Designing a nanobody against an STY0301 family protein

How can one binder satisfy a surface where charges, exposed backbone and hydrophobic side chains lie side by side? This site on an STY0301 family protein combines a loop from Q65 to P70, the acidic E64, and strands carrying R54, Y58 and F99. Any polar group buried here needs a partner to replace the water it loses.

Target sequence: MKTFLFCAFLLALSTGCAAMQPIDCPATLAVTSAASPPGDWQVVTPTGTRSLDRVGFYSGPPSEQVSLAPDSTVEGGGKSLDVWTFSPSTDEPLWVACFYVGTTLFIAKPMPHGMKRCSVNYATTRSGSRLRLAEAHCQ

Starting nanobody: QVQLVESGGGLVQPRGSLRLSCAASGFISNIDTVSWYRQAPGKEREMVSTIIIRRDTTNYSDSVKGRFTISRDNAKNTVYLHMNSLKPEDTAVYYCNAYYRGYGPWGQGTQVTVSS

A model of the two together, with the target as the first chain:
């Protein structure tokens, strides 16, 4: 009796918590660039590893350009937190997009269905400019 | 690169109207989304209205739906927030934001005060 109640109680606790999922944007991206310069100009391609800079979300593929602005932003203490809340009634696929320093290229993929809330935290200057991504999570 | 200037704020009576303007210095067609946010003292900055530029699709928070209208004038490179039936709880600094690839510069904001 006591052993089964204890196990059932532990199982109920372990199954009742929603897990925070870190956003799995790669910390670096190898980038190659090409150009067709005129005349005798030469292409000089910088070495191409770029650090993760920002995270954003789209409704549908990013080629449709439906990027989702945060519903709210909290600033203070050298941090900036962007928050998205998503309607539970939508079946529209959400996409996460990962943006990198010094390039306009970015990567994106569909998110699992049923994501309700994402938050992205940045370290900031005193004036509020973003210095680096600190954390990004969804649930 | 887009710079944004908000204008049109002021003091207004309850049930009054205001039109806010967000003038952009760059080509607004390169922006994914333009949104109006507001921030009352001690509160987080919250979105009240948004327009998806490519689709010309608008959305509103529940607190302003039916009272506020977002629109744009491409010839003037300007987005508007038409605010009707204003309430004291609409008192805040209003910001426009041009959102593009996970980045959105802010304007300096314009104060709206609705007397109680």
């Amino acid at each position: 009796m006591k052993t089964f109640l204890f196990c059932a109680f532990l199982l109920a606790l372990s199954t009742g918590c929603a897990a925070m999922q870190p956003i799995d944007c790669p910390a670096t991206l190898a980038v190659t660039s090409a150009a067709s310069p005129p005349g005798d100009w030469q292409v000089v391609t910088p070495t191409g590893t770029r650090s993760l800079d920002r995270v954003g979300f789209y409704s549908g593929p990013p080629s449709e350009q439906v990027s989702l602005a945060p519903d709210s932003t909290v600033e203070g203490g050298g941090k900036s937190l962007d928050v998205w809340t998503f309607s539970p009634s939508t079946d529209e696929p959400l996409w996460v997009a990962c943006f990198y320093v010094g390039t306009t290229l970015f990567i994106a993929k569909p998110m699992p269905h049923g994501m309700k809330r994402c938050s992205v935290n940045y370290a900031t200057t005193r004036s509020g400019s973003r210095l680096r991504l600190a954390e990004a999570h969804c649930q | 690169q887009v710079q944004l200037v908000e204008s049109g704020g002021g003091l207004v009576q309850p049930r009054g109207s205001l039109r806010l303007s967000c003038a952009a210095s760059g080509f607004i067609s390169n922006i994914d989304t333009v949104s109006w946010y507001r921030q009352a003292p001690g509160k987080e900055r919250e979105m009240v209205s948004t327009i998806i530029i490519r689709r010309d699709t608008t959305n509103y928070s529940d607190s302003v739906k039916g009272r506020f209208t977002i629109s744009r004038d491409n010839a003037k490179n300007t987005v508007y927030l038409h605010m009707n039936s204003l309430k004291p709880e609409d008192t805040a600094v209003y910001y426009c934001n041009a959102y593009y690839r996970g980045y959105g510069p802010w304007g300096q904001g314009t104060q709206v005060t609705v007397s109680s």

Numbering runs sequentially along each chain, with no antibody scheme, and all mutations are in the binder. Every structure and outcome is computed, and none is confirmed by experiment.

Trial 1. What does Y99→K/R101→K in CDR3 do to the starting design? Result: A large predicted loss. Binder Y99 originally lies along target S67 to P70, while R101 packs against target F99 and hydrogen-bonds to the backbone of target T104. The variant cannot be placed reliably, though losing a broad ring against the loop is a plausible cause.

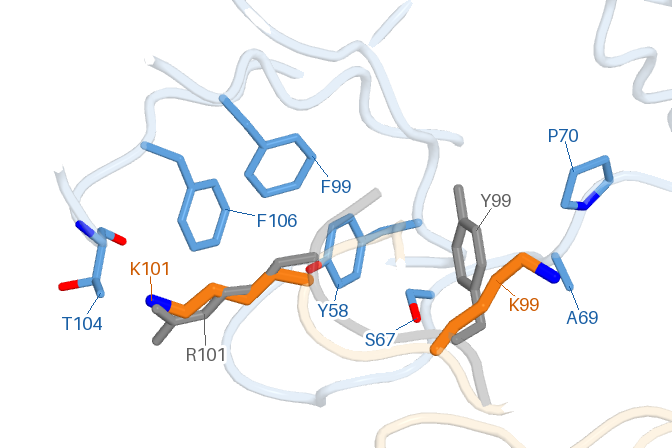
Y99→K/R101→K laid onto the earlier pose near target S67, P70 and F99, with old side chains gray, new ones orange and target residues blue. Dashes in these pictures mark polar contacts in a single prediction; only those that persist from model to model count as bonds in the text.

Trial 2. How does Y99→I/Y103→R, also in CDR3, fare? Result: The modelled interface deteriorates sharply. No dependable pose emerges. Isoleucine may cover less of the target loop than tyrosine, and arginine brings a like charge to where Y103 rests against target R54. Either could be responsible.

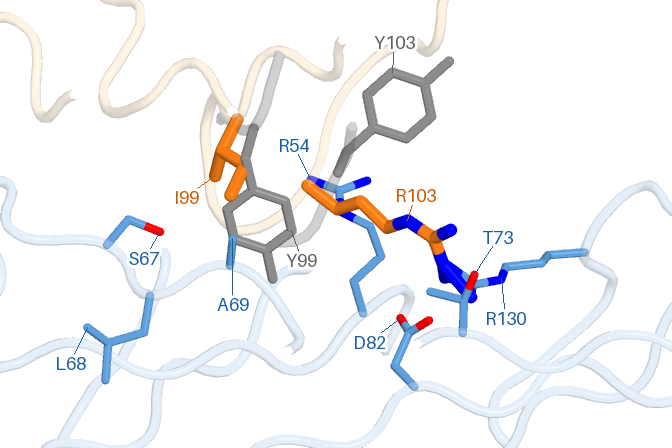
Y99→I/Y103→R with target R54, S67, L68 and A69.

Trial 3. What follows from R55→Y/G102→A/Y103→Q, spanning CDR2 and CDR3? Result: This variant is far less likely to bind, by the model. It gives up the salt bridge from R55 to target E64 and alters two residues that touch target R54. Its placement is too uncertain to assign blame.

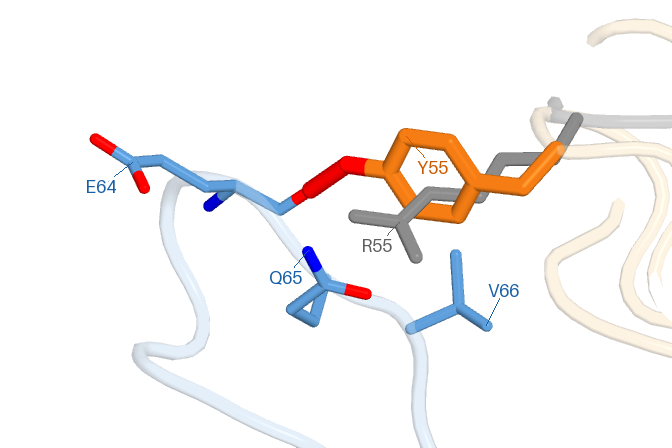
R55→Y beside target E64, Q65 and V66.

Trial 4. What about Y103→Q alone? Result: It is predicted to be neutral, and the starting design remains the running best. Glutamine packs against target R54 as tyrosine does, suggesting that a ring is unnecessary here. Binder R101 gains contact with target F106, while hydrogen bonds to target S72, S63 and R54 disappear elsewhere.

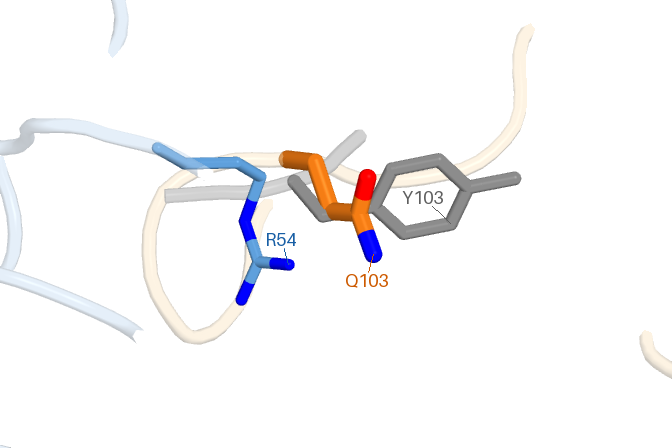
Y103→Q next to target R54.

Trial 5. How does CDR3 respond to Y99→M/R101→N? Result: The pair is expected to hurt. Methionine lacks the flat face that Y99 lays on the target loop, and asparagine may be too short and polar to pack against target F99. Without a trustworthy pose, both explanations remain inferences.

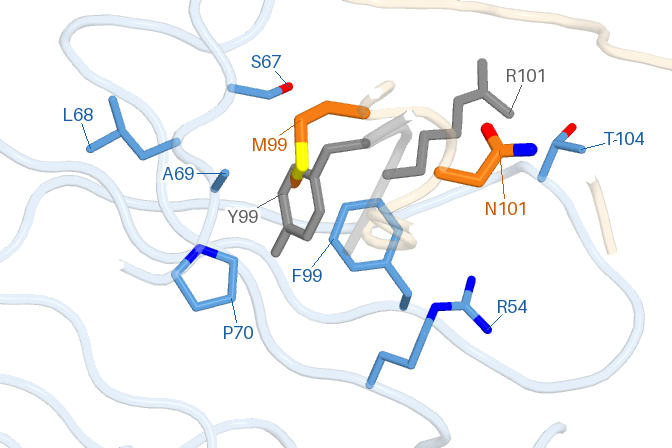
Y99→M/R101→N among target R54, S67 to P70, F99 and T104.

Trial 6. What happens with R54→T/R101→T, in CDR2 and CDR3? Result: The pair is predicted to be strongly deleterious. Binder R54 normally hydrogen-bonds to target Q65 and the backbone of S63, while R101 extends to target F99 and T104. Threonines probably lack that reach, although the model settles on no clear arrangement.

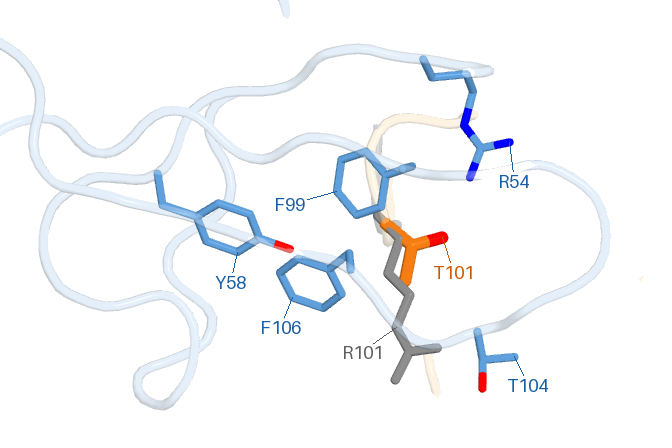
R101→T with target R54, Y58, F99, T104 and F106.

Trial 7. What does R101→M/Y103→Q bring to CDR3? Result: A predicted gain, and this becomes the running best. M101 keeps the backbone hydrogen bond to target R54 and packs against target F99, T104 and F106, while Q103 still leans on target R54. Because Y103→Q alone is neutral, methionine is the likelier source of the gain: a flexible, uncharged chain should suit the two phenylalanines. The improvement comes despite lost hydrogen bonds from binder R54 to target S63 and from G102 to target R54.

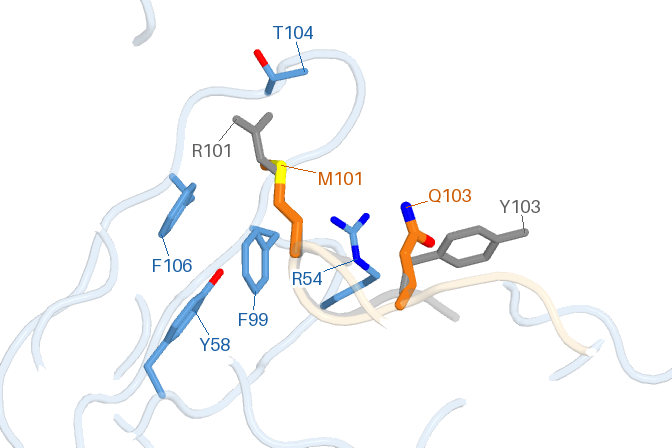
R101→M/Y103→Q with target R54, F99, T104 and F106.

Trial 8. How does the new running best take D32→E/S35→F in CDR1? Result: The modelled interface deteriorates greatly, leaving no credible pose. D32 sits against target Q65 and S67, whereas S35 only grazes target A69. A phenyl ring might crowd that spot, but this trial cannot separate the two mutations.

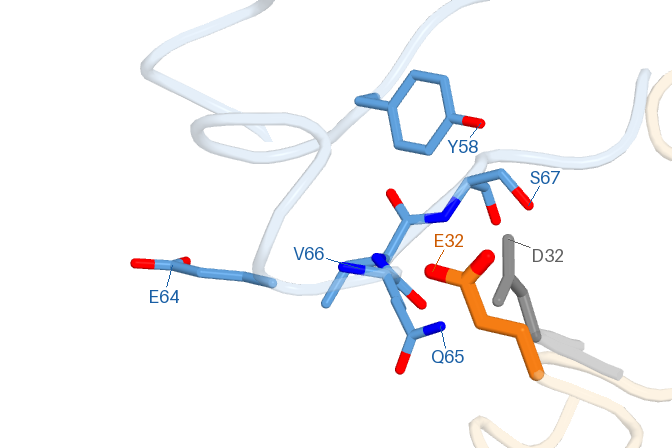
D32→E laid onto the earlier pose near target Y58, Q65 and S67.

Trial 9. And S35→D/Q103→N, in CDR1 and CDR3? Result: These are expected to hurt badly. Aspartate could leave an unpaired charge near target A69, and asparagine shortens the side chain resting on target R54. The complex is too poorly defined to confirm either idea.

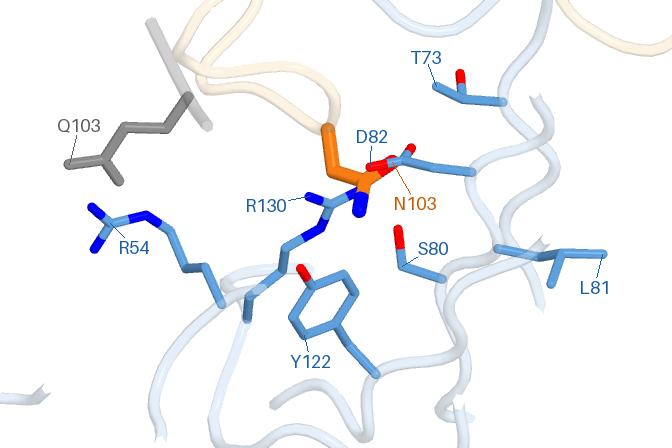
Q103→N laid onto the earlier pose near target R54, D82 and R130.

Trial 10. What comes of T33→S/R54→I/Q103→Y, one mutation in each CDR? Result: A predicted loss. Position 33 loses its hydrogen bond to the backbone of target S67 and only brushes target A69. I54 still packs against target Q65 but cannot hydrogen-bond to it, and binder D32 loses its packing there. Y103 keeps the contact with target R54, so the missing polar contacts are the likelier explanation.

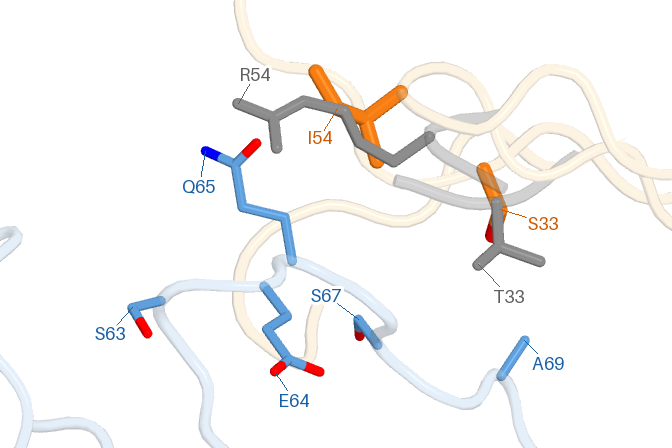
T33→S/R54→I beside target S63, Q65, S67 and A69.

Trial 11. What is the effect of I52→V/G102→M, in CDR2 and CDR3? Result: The design is much less likely to bind, by the model. Valine trims the side chain packed against target V66, while methionine adds bulk where glycine just reaches target R54 and F99. Lost packing or crowding could explain why no firm pose is found.

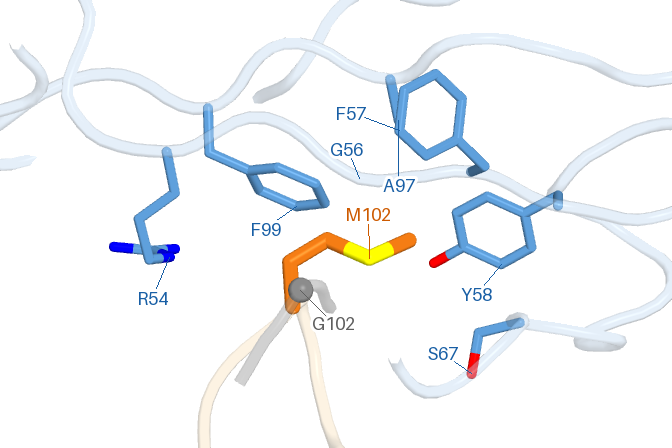
G102→M among target R54, G56, Y58 and F99.

Trial 12. What does D32→E do by itself in CDR1? Result: It is predicted to be beneficial and joins the running best. Glutamate keeps the contacts with target Q65 and S67, and its extra methylene apparently lets it reach target Y58 for both packing and a hydrogen bond. Binder R54 also regains its bond to the backbone of target S63. This points to S35→F as the problem in trial 8.

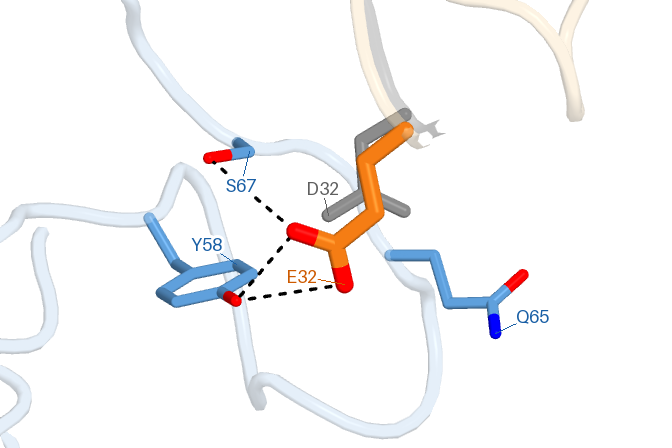
D32→E with target Y58, Q65 and S67.

Trial 13. How does R55→Y/M101→Y/G102→A fare across CDR2 and CDR3? Result: The modelled interface improves, and all three are carried forward. Y55 replaces the salt bridge to target E64 with a hydrogen bond and still packs on target V66. Y101 keeps the backbone bond to target R54 and meets target F99 and F106, though no longer T104. A102 now packs on target F99, plausibly filling a small gap. No single mutation can take the credit. Y55, A102 and Q103 also occur in the unfavorable trial 3, so their effect seems to depend on the residues at 32 and 101.

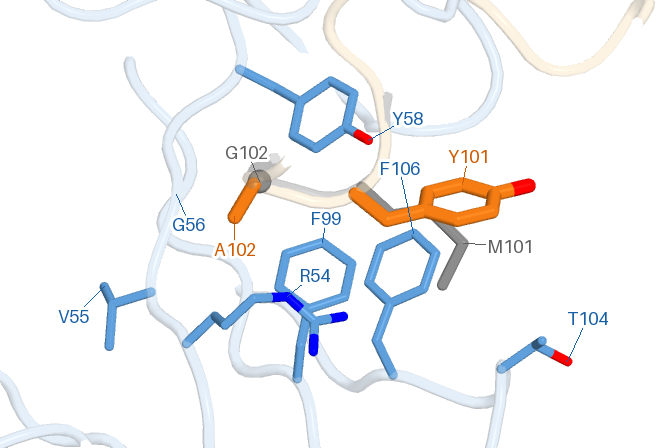
M101→Y/G102→A with target R54, Y58, F99 and F106.

Trial 14. What about Y101→I/Q103→N in CDR3? Result: A large predicted loss, with the binder's position unresolved. Isoleucine is hydrophobic, but its short, branched shape may not span target F99 and F106 as methionine and tyrosine do. Asparagine beside target R54, shared with trial 9, is also a suspect.

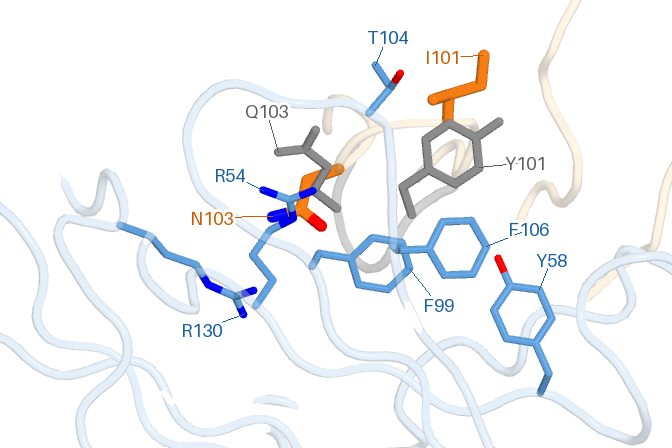
Y101→I/Q103→N laid onto the earlier pose near target R54, F99 and F106.

Trial 15. What follows from T33→N/Y99→A/A102→S, in CDR1 and CDR3? Result: The combination is predicted to be highly deleterious. It removes the ring lying along target S67 to P70, changes the hydrogen-bond partner of the target S67 backbone, and puts a hydroxyl beside target F99. The model offers no reliable geometry for weighing these changes.

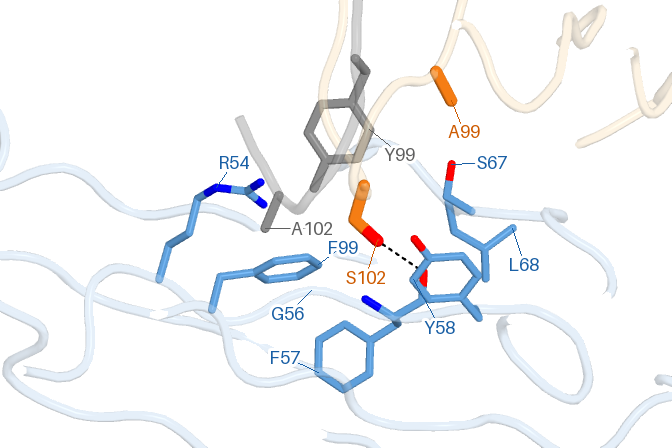
Y99→A/A102→S with target R54, S67, L68 and F99.

Trial 16. How does the design respond to Y55→K/A102→W, in CDR2 and CDR3? Result: These are expected to hurt considerably, and the pose becomes uncertain. Lysine could in principle pair with target E64, as arginine does. Tryptophan is far larger than the alanine against target F99, making crowding a plausible but unisolated cause.

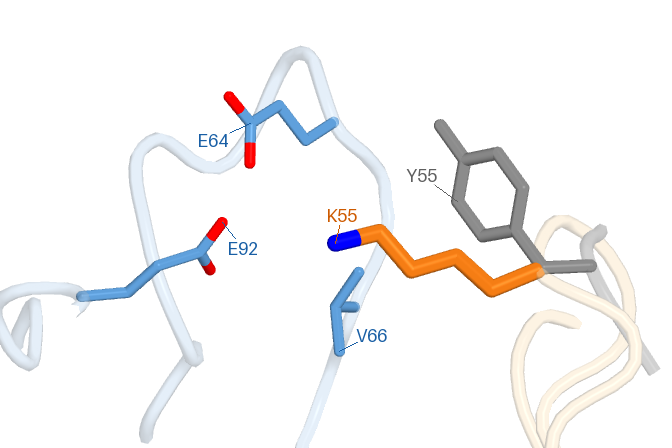
Y55→K near target E64 and V66.

The best design overall comes from trial 13. It carries D32→E/R55→Y/R101→Y/G102→A/Y103→Q relative to the start, with a confidently modelled interface and a large predicted gain.

Final nanobody: QVQLVESGGGLVQPRGSLRLSCAASGFISNIETVSWYRQAPGKEREMVSTIIIRYDTTNYSDSVKGRFTISRDNAKNTVYLHMNSLKPEDTAVYYCNAYYYAQGPWGQGTQVTVSS

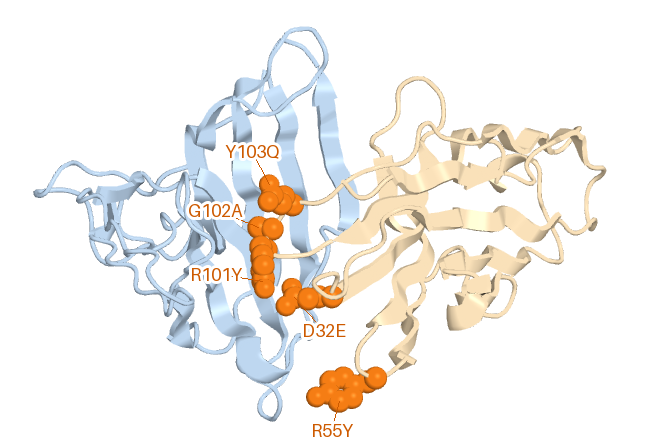
The final complex, with the target pale blue, the binder pale orange and side chains that differ from the start as orange spheres.

What does this target want from a binder? Along its loop, the predictions favor tyrosine at binder 99, covering target S67 to P70, and glutamate at 32, reaching target Y58. They also favor keeping T33 for the target S67 backbone, binder R54 for target S63 and Q65, and I52 against target V66. Y55 can serve target E64 without a charge, at least in the final combination. Framework residues Y37, E44, R45 and M47 contact target P70 to V74, partly through backbone pairing, and remain untested.

At target F99 and F106, the predictions favor methionine or tyrosine at binder 101, with a small neighbor at 102. Either glutamine or tyrosine at 103 can rest against target R54. They disfavor replacing Y99, short side chains at binder 54 or 101, bulk at 102, phenylalanine or aspartate at 35, and arginine or asparagine at 103. These cautions come from combined mutations, so each is less certain than the isolated predicted gain from D32→E.